# Designing a minibinder for an ATP-dependent metalloprotease

The target is an ATP-dependent metalloprotease from Pirellulaceae, possibly just one domain of it.

Target sequence: MGIRRRFGYTKIMNTPDSNSSPAKPDEGDTPSRTATAYHEAGHAVMAVSLGRQIHKVTIAPGKQAFGGTRLGHCEIKKGRTKGANDQLEDDVLILLAGMVAEARFTGQYCHRGADRDLKDVANLLCTRAASSRQHVTLRRRMLAKTEHILSDDAHVAAMTIIADELLEKTTISGRAVRHHFHQAQQQHS

Starting minibinder: GKEEFFVLIRKDPELSDEENEEKVLRIGLEEVAKYYGNRPYIIYDYSIENPPESVLVSIDIWVLN

Predicted complex (target, then binder):
């Protein structure tokens, strides 16, 4: 059902144009706190649904150079993977969940500089793809699966509650995330 | 160097699949222009994927200098 299109070589040069708006801001779109909150809520809900432990979730600005697994601003504990035989697939689902949640709740997700989630997905998928065609096929399949999982009513409710609490408190514990997830499951079962 | 730009947008149910794809590609090209500003670049390819709820456009860019 997906359609892949290519146009031939098209040279699009970014030339300074005298008739363009001279006072354009150079920042482009800055992600809102709301968009960030849903992005991180997506990571969190996917991780819990796959049996991963979460230390905390935050929408505070920050960088992680070393130390732990880093999926956006969700700190996911290593060493506990519930029942899955394909940890790489689970990692890809968790990484894609941020952009899918953001697009679902705010309407769109656009690349914002050096997007670490998409880079990490590409690195993971390249270990299983022998060609560019296989890589695109795997990414399409994983993206469709991510959308399917996150469209579940309980998961939608959990993401909403988690995002709202992130907007209020900036940082919430893994215990709070699990509580909201399980409460949403009970209310939508 | 070579870079990849992604845009994921929820489908508009009032538009056909082709209209949604054209819309998302146009938005992607506009976002690329905003992001790179005055840096020269070449768009040399793109792909369009249609997951169930969204359109994903991936734009392949060669950033010059």
């Amino acid at each position: 059902m997906g359609i892949r299109r290519r146009f031939g070589y098209t040279k699009i040069m970014n030339t300074p144009d005298s008739n363009s708006s001279p006072a354009k801001p150079d920042e482009g779109d800055t992600p809102s706190r709301t968009a960030t909150a849903y992005h991180e809520a997506g990571h969190a809900v996917m991780a819990v649904s796959l049996g991963r432990q979460i230390h905390k979730v935050t929408i505070a600005p920050g960088k992680q150079a070393f130390g732990g697994t880093r999926l956006g601003h969700c700190e996911i504990k290593k060493g506990r993977t519930k029942g899955a035989n394909d940890q790489l697939e689970d990692d890809v689902l968790i990484l894609l969940a941020g952009m899918v949640a953001e697009a679902r709740f705010t309407g769109q997700y656009c690349h914002r500089g050096a997007d670490r989630d998409l880079k990490d997905v590409a690195n993971l998928l390249c270990t299983r793809a022998a060609s560019s065609r296989q890589h695109v096929t795997l990414r399409r399949r994983m993206l469709a699966k991510t959308e399917h999982i996150l469209s579940d009513d309980a998961h939608v409710a959990a993401m909403t509650i988690i995002a709202d609490e992130l907007l209020e408190k900036t940082t919430i514990s893994g215990r709070a995330v699990r509580h909201h997830f399980h409460q949403a499951q009970q209310q939508h079962s | 160097g070579k870079e990849e730009f992604f845009v994921l947008i929820r489908k508009d149910p009032e538009l056909s699949d082709e209209e949604n794809e054209e819309k998302v590609l146009r938005i992607g090209l506009e976002e690329v222009a905003k992001y790179y500003g005055n840096r020269p670049y070449i768009i040399y390819d793109y792909s369009i994927e249609n997951p169930p709820e969204s359109v994903l456009v991936s734009i392949d860019i060669w950033v010059l200098n």

Every structure and every change in binding described here comes from a prediction model, with nothing measured in the lab.

## 1. F6→K

What happens when F6→K puts a charge on the binder's first strand? Predicted binding is far weaker. F6 rests against target L118 and R139, and its backbone hydrogen-bonds to that of target H111. With lysine, the model cannot place the binder reliably, probably because a flexible cation replaces the ring's nonpolar surface poorly.

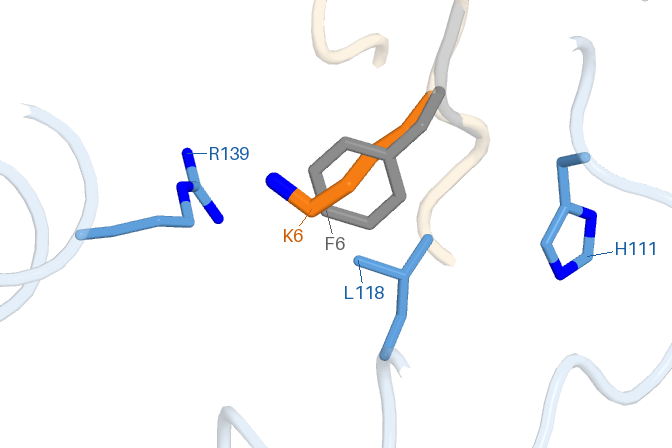
F6→K overlaid on the earlier pose near target H111, L118 and R139, with the old side chain gray, the new one orange and target residues blue. These views use one predicted model apiece and draw its polar contacts as dashes; the description keeps to bonds found in a majority of the models.

## 2. L8→Q + I43→V + D45→V

How does the binder take L8→Q + I43→V + D45→V, across its first and second strands? The mutant comes out far behind in the prediction, with no dependable placement. L8 nestles against target M99, V100 and A103, I43 grazes target T10, and D45 forms a salt bridge with target R6. Lost nonpolar packing or the lost charge pair could each matter, but their effects cannot be separated.

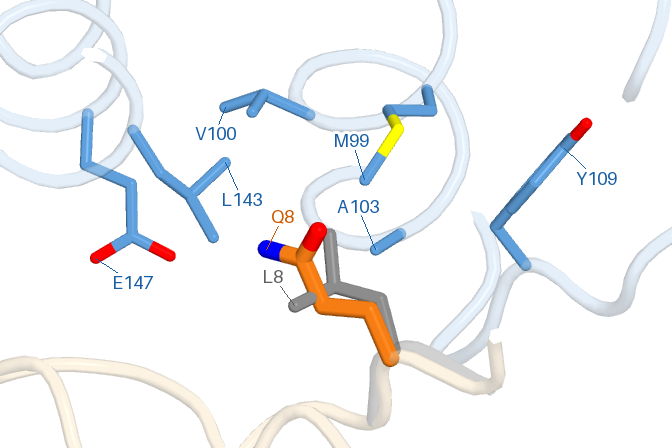
L8→Q overlaid on the earlier pose, with target M99, V100, A103 and Y109.

## 3. E49→R

Can the second strand accept a charge reversal, E49→R? It is predicted to be very harmful. E49 lies against target V136 and forms a salt bridge with target R139. The mutant finds no convincing pose, plausibly because arginine turns that attraction into repulsion.

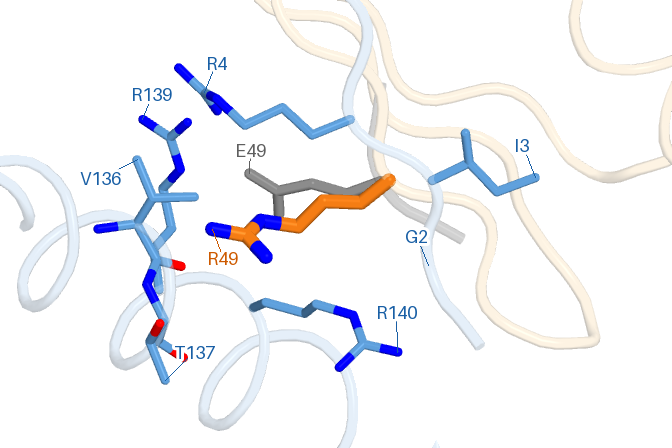
E49→R overlaid on the earlier pose, with target V136, R139 and R140.

## 4. Y41→Q

Does a binder loop need its ring, or will Y41→Q do? The mutation is predicted to be harmless, though no improvement. Y41 only brushes target I12, and glutamine makes no lasting contact, so there seems little to lose. Elsewhere, binder E53 and S54 add hydrogen bonds to target S151 and E147. The starting design remains the running best.

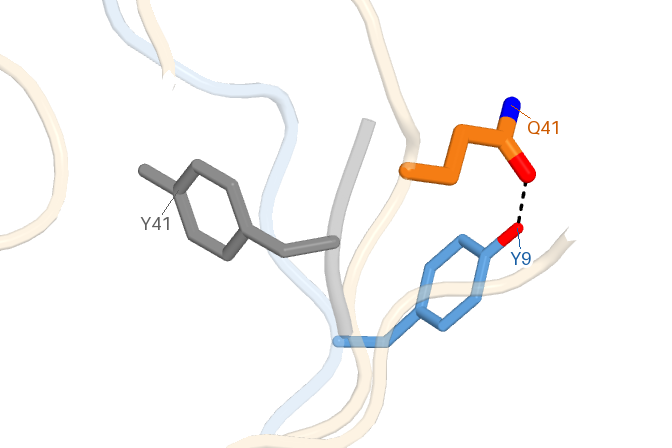
Y41→Q near target Y9, with the old binder overlaid on the new pose.

## 5. I48→D

What about an acid in the second strand, I48→D? It is expected to hurt badly, and the binder's placement becomes uncertain. I48 has only glancing contact with target I3 and R4, which hardly explains this. Aspartate is a poor strand former, so the damage may be to the binder's own fold.

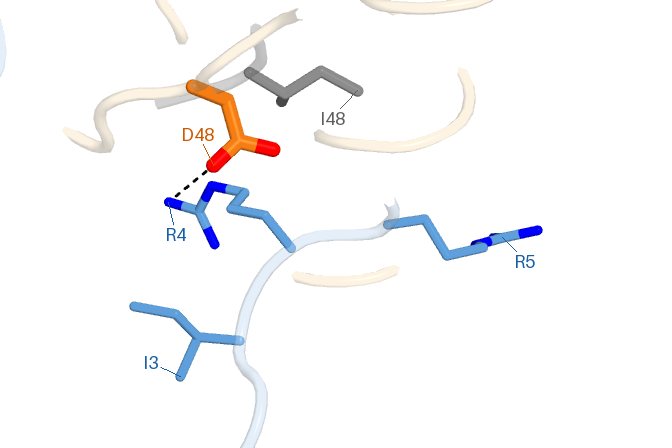
I48→D beside target I3, R4 and R5.

## 6. L64→E

Does L64→E, near the end of the third strand, make a difference? The mutant comes out ahead in the prediction and becomes the running best. Neither leucine nor glutamate holds a contact with the target, although binder Y41 now leans on target M13. Any benefit is presumably indirect.

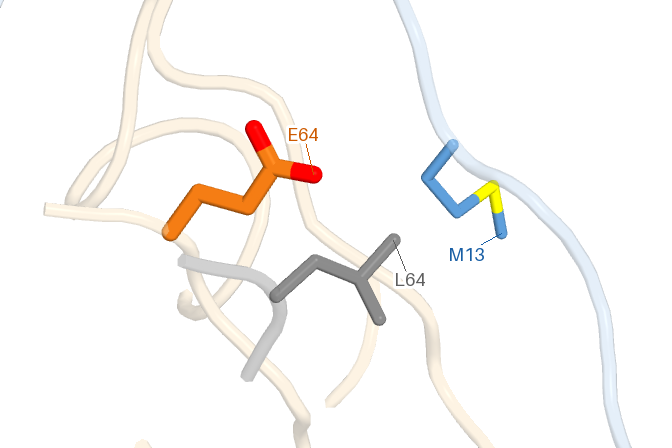
L64→E with target M13.

## 7. I9→Q

Can the first strand take the polar mutation I9→Q? Predicted binding is about the same, and the mutation is not kept. Glutamine sits against target Q108 just as isoleucine does, suggesting that this spot does not need a hydrophobic side chain. Among other changes, binder D45 gains a salt bridge with target R4, while binder Y41 leaves target M13.

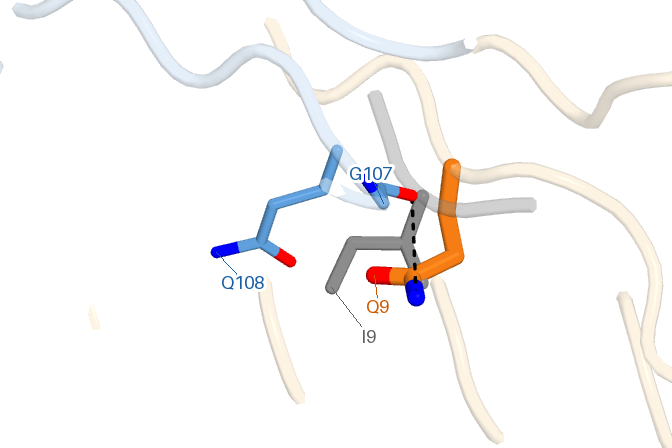
I9→Q beside target G107 and Q108.

## 8. F5→I + F6→Q + Y41→K

What if aromatic rings give way in F5→I + F6→Q + Y41→K? This mutant is far inferior by the score and has no trustworthy pose. In the running best, F5 covers target C110, H111 and R112, F6 meets target L118, and Y41 meets target M13. Losing F6 is a reasonable suspect given mutant 1, but the other mutations may contribute.

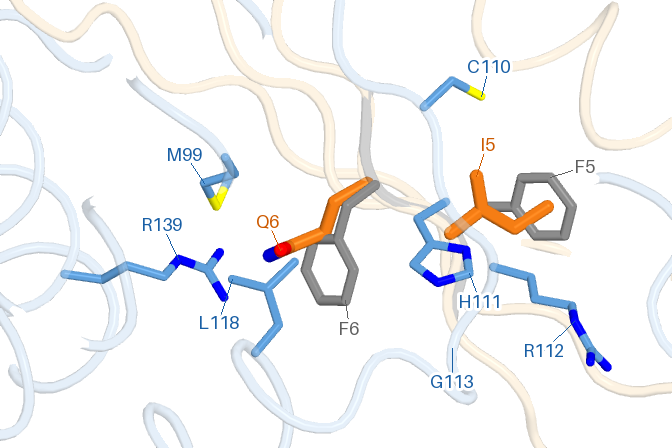
F5→I and F6→Q overlaid on the earlier pose, with target C110, H111, R112 and L118.

## 9. R10→E

How does reversing a first-strand charge with R10→E turn out? Predicted binding is much weaker, and the model settles on no clear complex. R10 lies along target A103 and R104, close to the latter's positive charge, so an acid might have seemed a better match. Arginine's reach or hydrogen bonding apparently matters more than that repulsion.

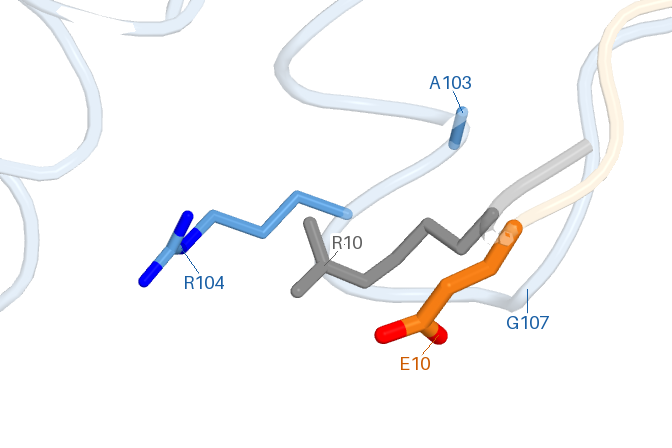
R10→E overlaid on the earlier pose, with target A103, R104 and G107.

## 10. F5→Y + L8→I + N38→V

Are two conservative strand mutations and a loop mutation, F5→Y + L8→I + N38→V, tolerated? Together they are predicted to be very harmful, leaving the pose unresolved. F5 contacts target C110 through R112, L8 fits among target M99, V100, A103 and Y109, and N38 hydrogen-bonds to target S20. Isoleucine branches closer to the backbone and may fit leucine's site poorly, though no mutation here is isolated.

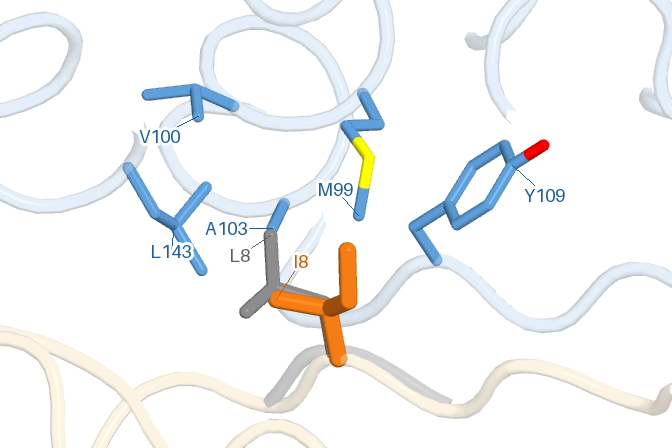
L8→I overlaid on the earlier pose, with target M99, V100, A103 and Y109.

## 11. D17→P

What does proline do in the binder's helix, with D17→P? It is expected to help, and joins E64 in the running best. Neither residue stays in touch with the target. Elsewhere, binder G37 and Y41 engage target N14 and binder R10 regains a backbone hydrogen bond to target G107, while F5 and Y41 shed some packing. Proline often suits the start of a helix, so it may steady the fold.

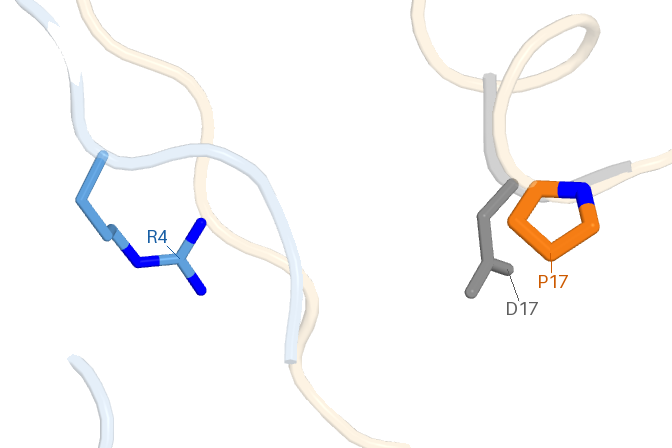
D17→P with target R4.

## 12. L29→E

Will the same helix accept L29→E? The mutant comes out behind in the prediction. L29 touches target I12, a contact glutamate does not keep. Binder I43 also loses target I12, and binder Y41 loses target N14. A charge probably disrupts a small nonpolar cluster holding this part of the target.

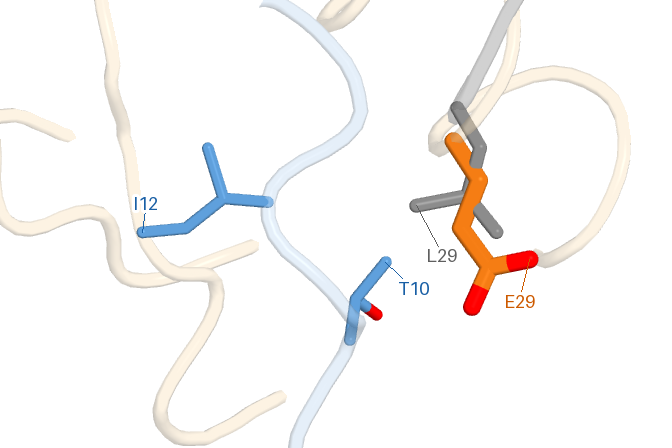
L29→E near target T10 and I12.

## 13. L56→F

Is a larger side chain, L56→F, useful on the third strand? It is predicted to be neutral and is not retained. Leucine touches target L143, and the ring reaches target M99 and R139 as well. However, binder I43 and Y46 lose target I12 and F7, which may cancel the gain.

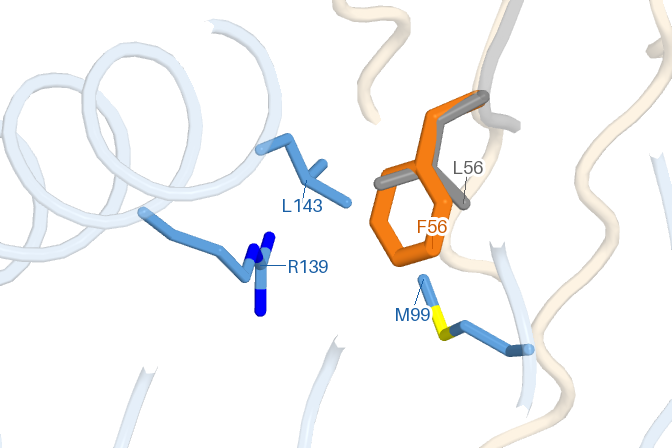
L56→F among target M99, R139 and L143.

## 14. E31→R

How does the helix respond to the charge reversal E31→R? Predicted binding is weaker. Arginine keeps glutamate's contact with target C110 and adds a salt bridge to target D29 and a hydrogen bond to target Q108. Meanwhile, binder I43 and Y46 lose target I12 and F7. Mutant 13 loses those too without falling behind, so the contacts do not fully explain the result.

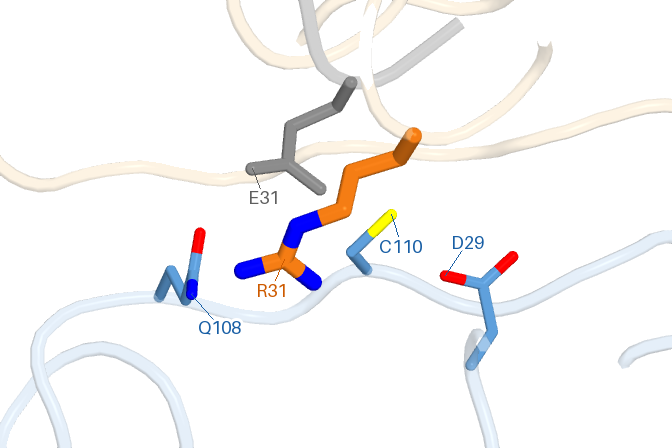
E31→R with target D29, Q108 and C110.

## 15. V55→L

Does slightly more bulk in a loop, V55→L, matter? The prediction is essentially level, and the running best stays. Neither side chain has a persistent partner on the target. Binder Y46 picks up target R5 while binder I9 lets go of target Q108, apparently an even trade.

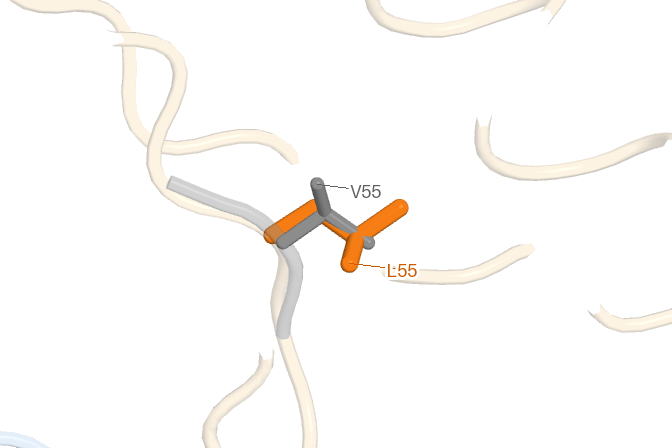
V55→L, with no target residue near enough to draw.

## 16. R39→E + V55→L + L56→F

What happens when a loop charge reversal joins two earlier mutations in R39→E + V55→L + L56→F? Predicted binding is far stronger, and all three enter the running best.

The binder settles into a different position. L55 now lies against target R104, with a backbone hydrogen bond to target E147. F56 leaves target L143 for V100, A103, R104 and E147. Binder F6 gains target Y109 and L143, and binder D45 forms a salt bridge with target R133, although some contacts go, including binder F5 with target H111. E39, like R39, only skims target N14.

V55→L and L56→F are each neutral alone, and R39→E is never tested separately. The gain may come from cooperation in the new pose, but no single mutation can claim it.

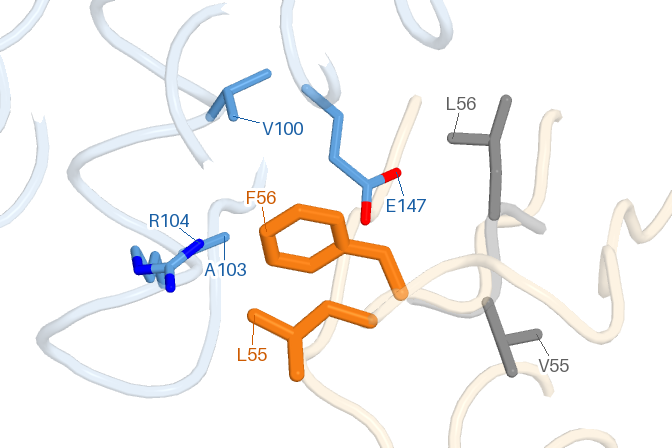
V55→L and L56→F with target V100, A103, R104 and E147, the old binder overlaid on the new pose.

## 17. L8→R + L25→V + E31→K

How does the binder fare with L8→R + L25→V + E31→K, in its first strand and helix? The mutant is far inferior by the score and cannot be docked with confidence. L8 occupies the patch formed by target M99, V100 and A103, E31 now forms a salt bridge with target R112, and L25 has no regular target contact. Burying arginine and facing lysine toward R112 both look costly, though their shares are unknown.

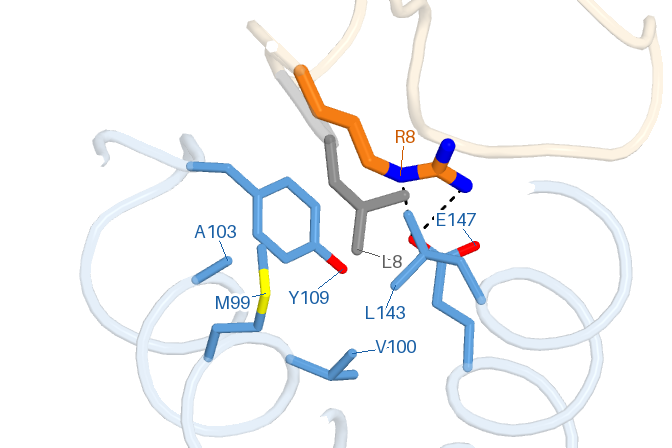
L8→R overlaid on the earlier pose, with target M99, V100, A103 and Y109.

## 18. R10→L

Can an uncharged side chain serve on the first strand, with R10→L? It is expected to hurt greatly. R10 hydrogen-bonds to the backbones of target R104 and G107, whereas leucine merely touches G107. The binder moves, and its F6 loses target Y109, L118 and the backbone bond to H111. Together with mutant 9, this suggests that arginine's long, hydrogen-donating side chain helps hold the strand in place.

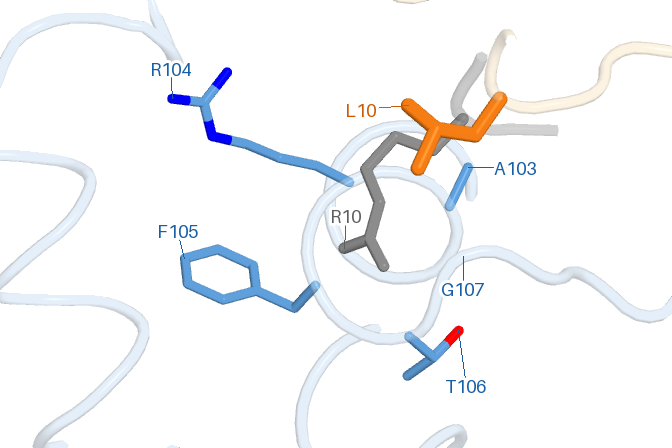
R10→L beside target A103, R104 and G107.

## What the predictions favor for this target

The best design overall is mutant 16, carrying D17→P + R39→E + V55→L + L56→F + L64→E. Its modelled interface is confident, and its predicted binding is far stronger than that of the start.

Final sequence: GKEEFFVLIRKDPELSPEENEEKVLRIGLEEVAKYYGNEPYIIYDYSIENPPESLFVSIDIWVEN

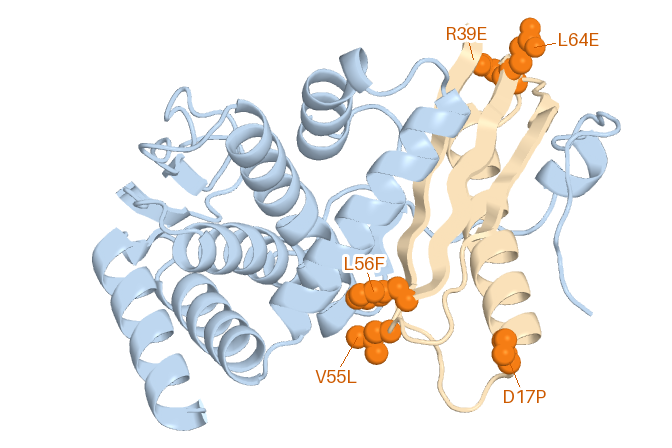
The final complex, with the target pale blue, the binder pale orange and side chains that differ from the start as orange spheres.

The predictions favor a binder strand paired along target G107 to H111, through the backbones of binder F6, L8 and R10. Position 6 suits an aromatic ring against target M99, Y109, L118 and L143. Position 8 suits leucine against target M99, V100 and A103, although it was only ever changed alongside other residues. Position 10 favors arginine, while position 9 tolerates glutamine.

Around that strand, the predictions favor nonpolar bulk: L55 and F56 near target R104, which pay off only in the combination with E39, and leucine at binder position 29. Acids suit the target's arginines, with binder E31 meeting R112, D45 meeting R133, E49 meeting R140, and D60 meeting R139 and R140. P17 and E64 appear to help indirectly.

The changes to avoid are lysine at binder position 6, glutamate or leucine at 10, acids at 29 and 48, and arginine at 31 or 49. Extra contacts alone are no assurance of stronger predicted binding.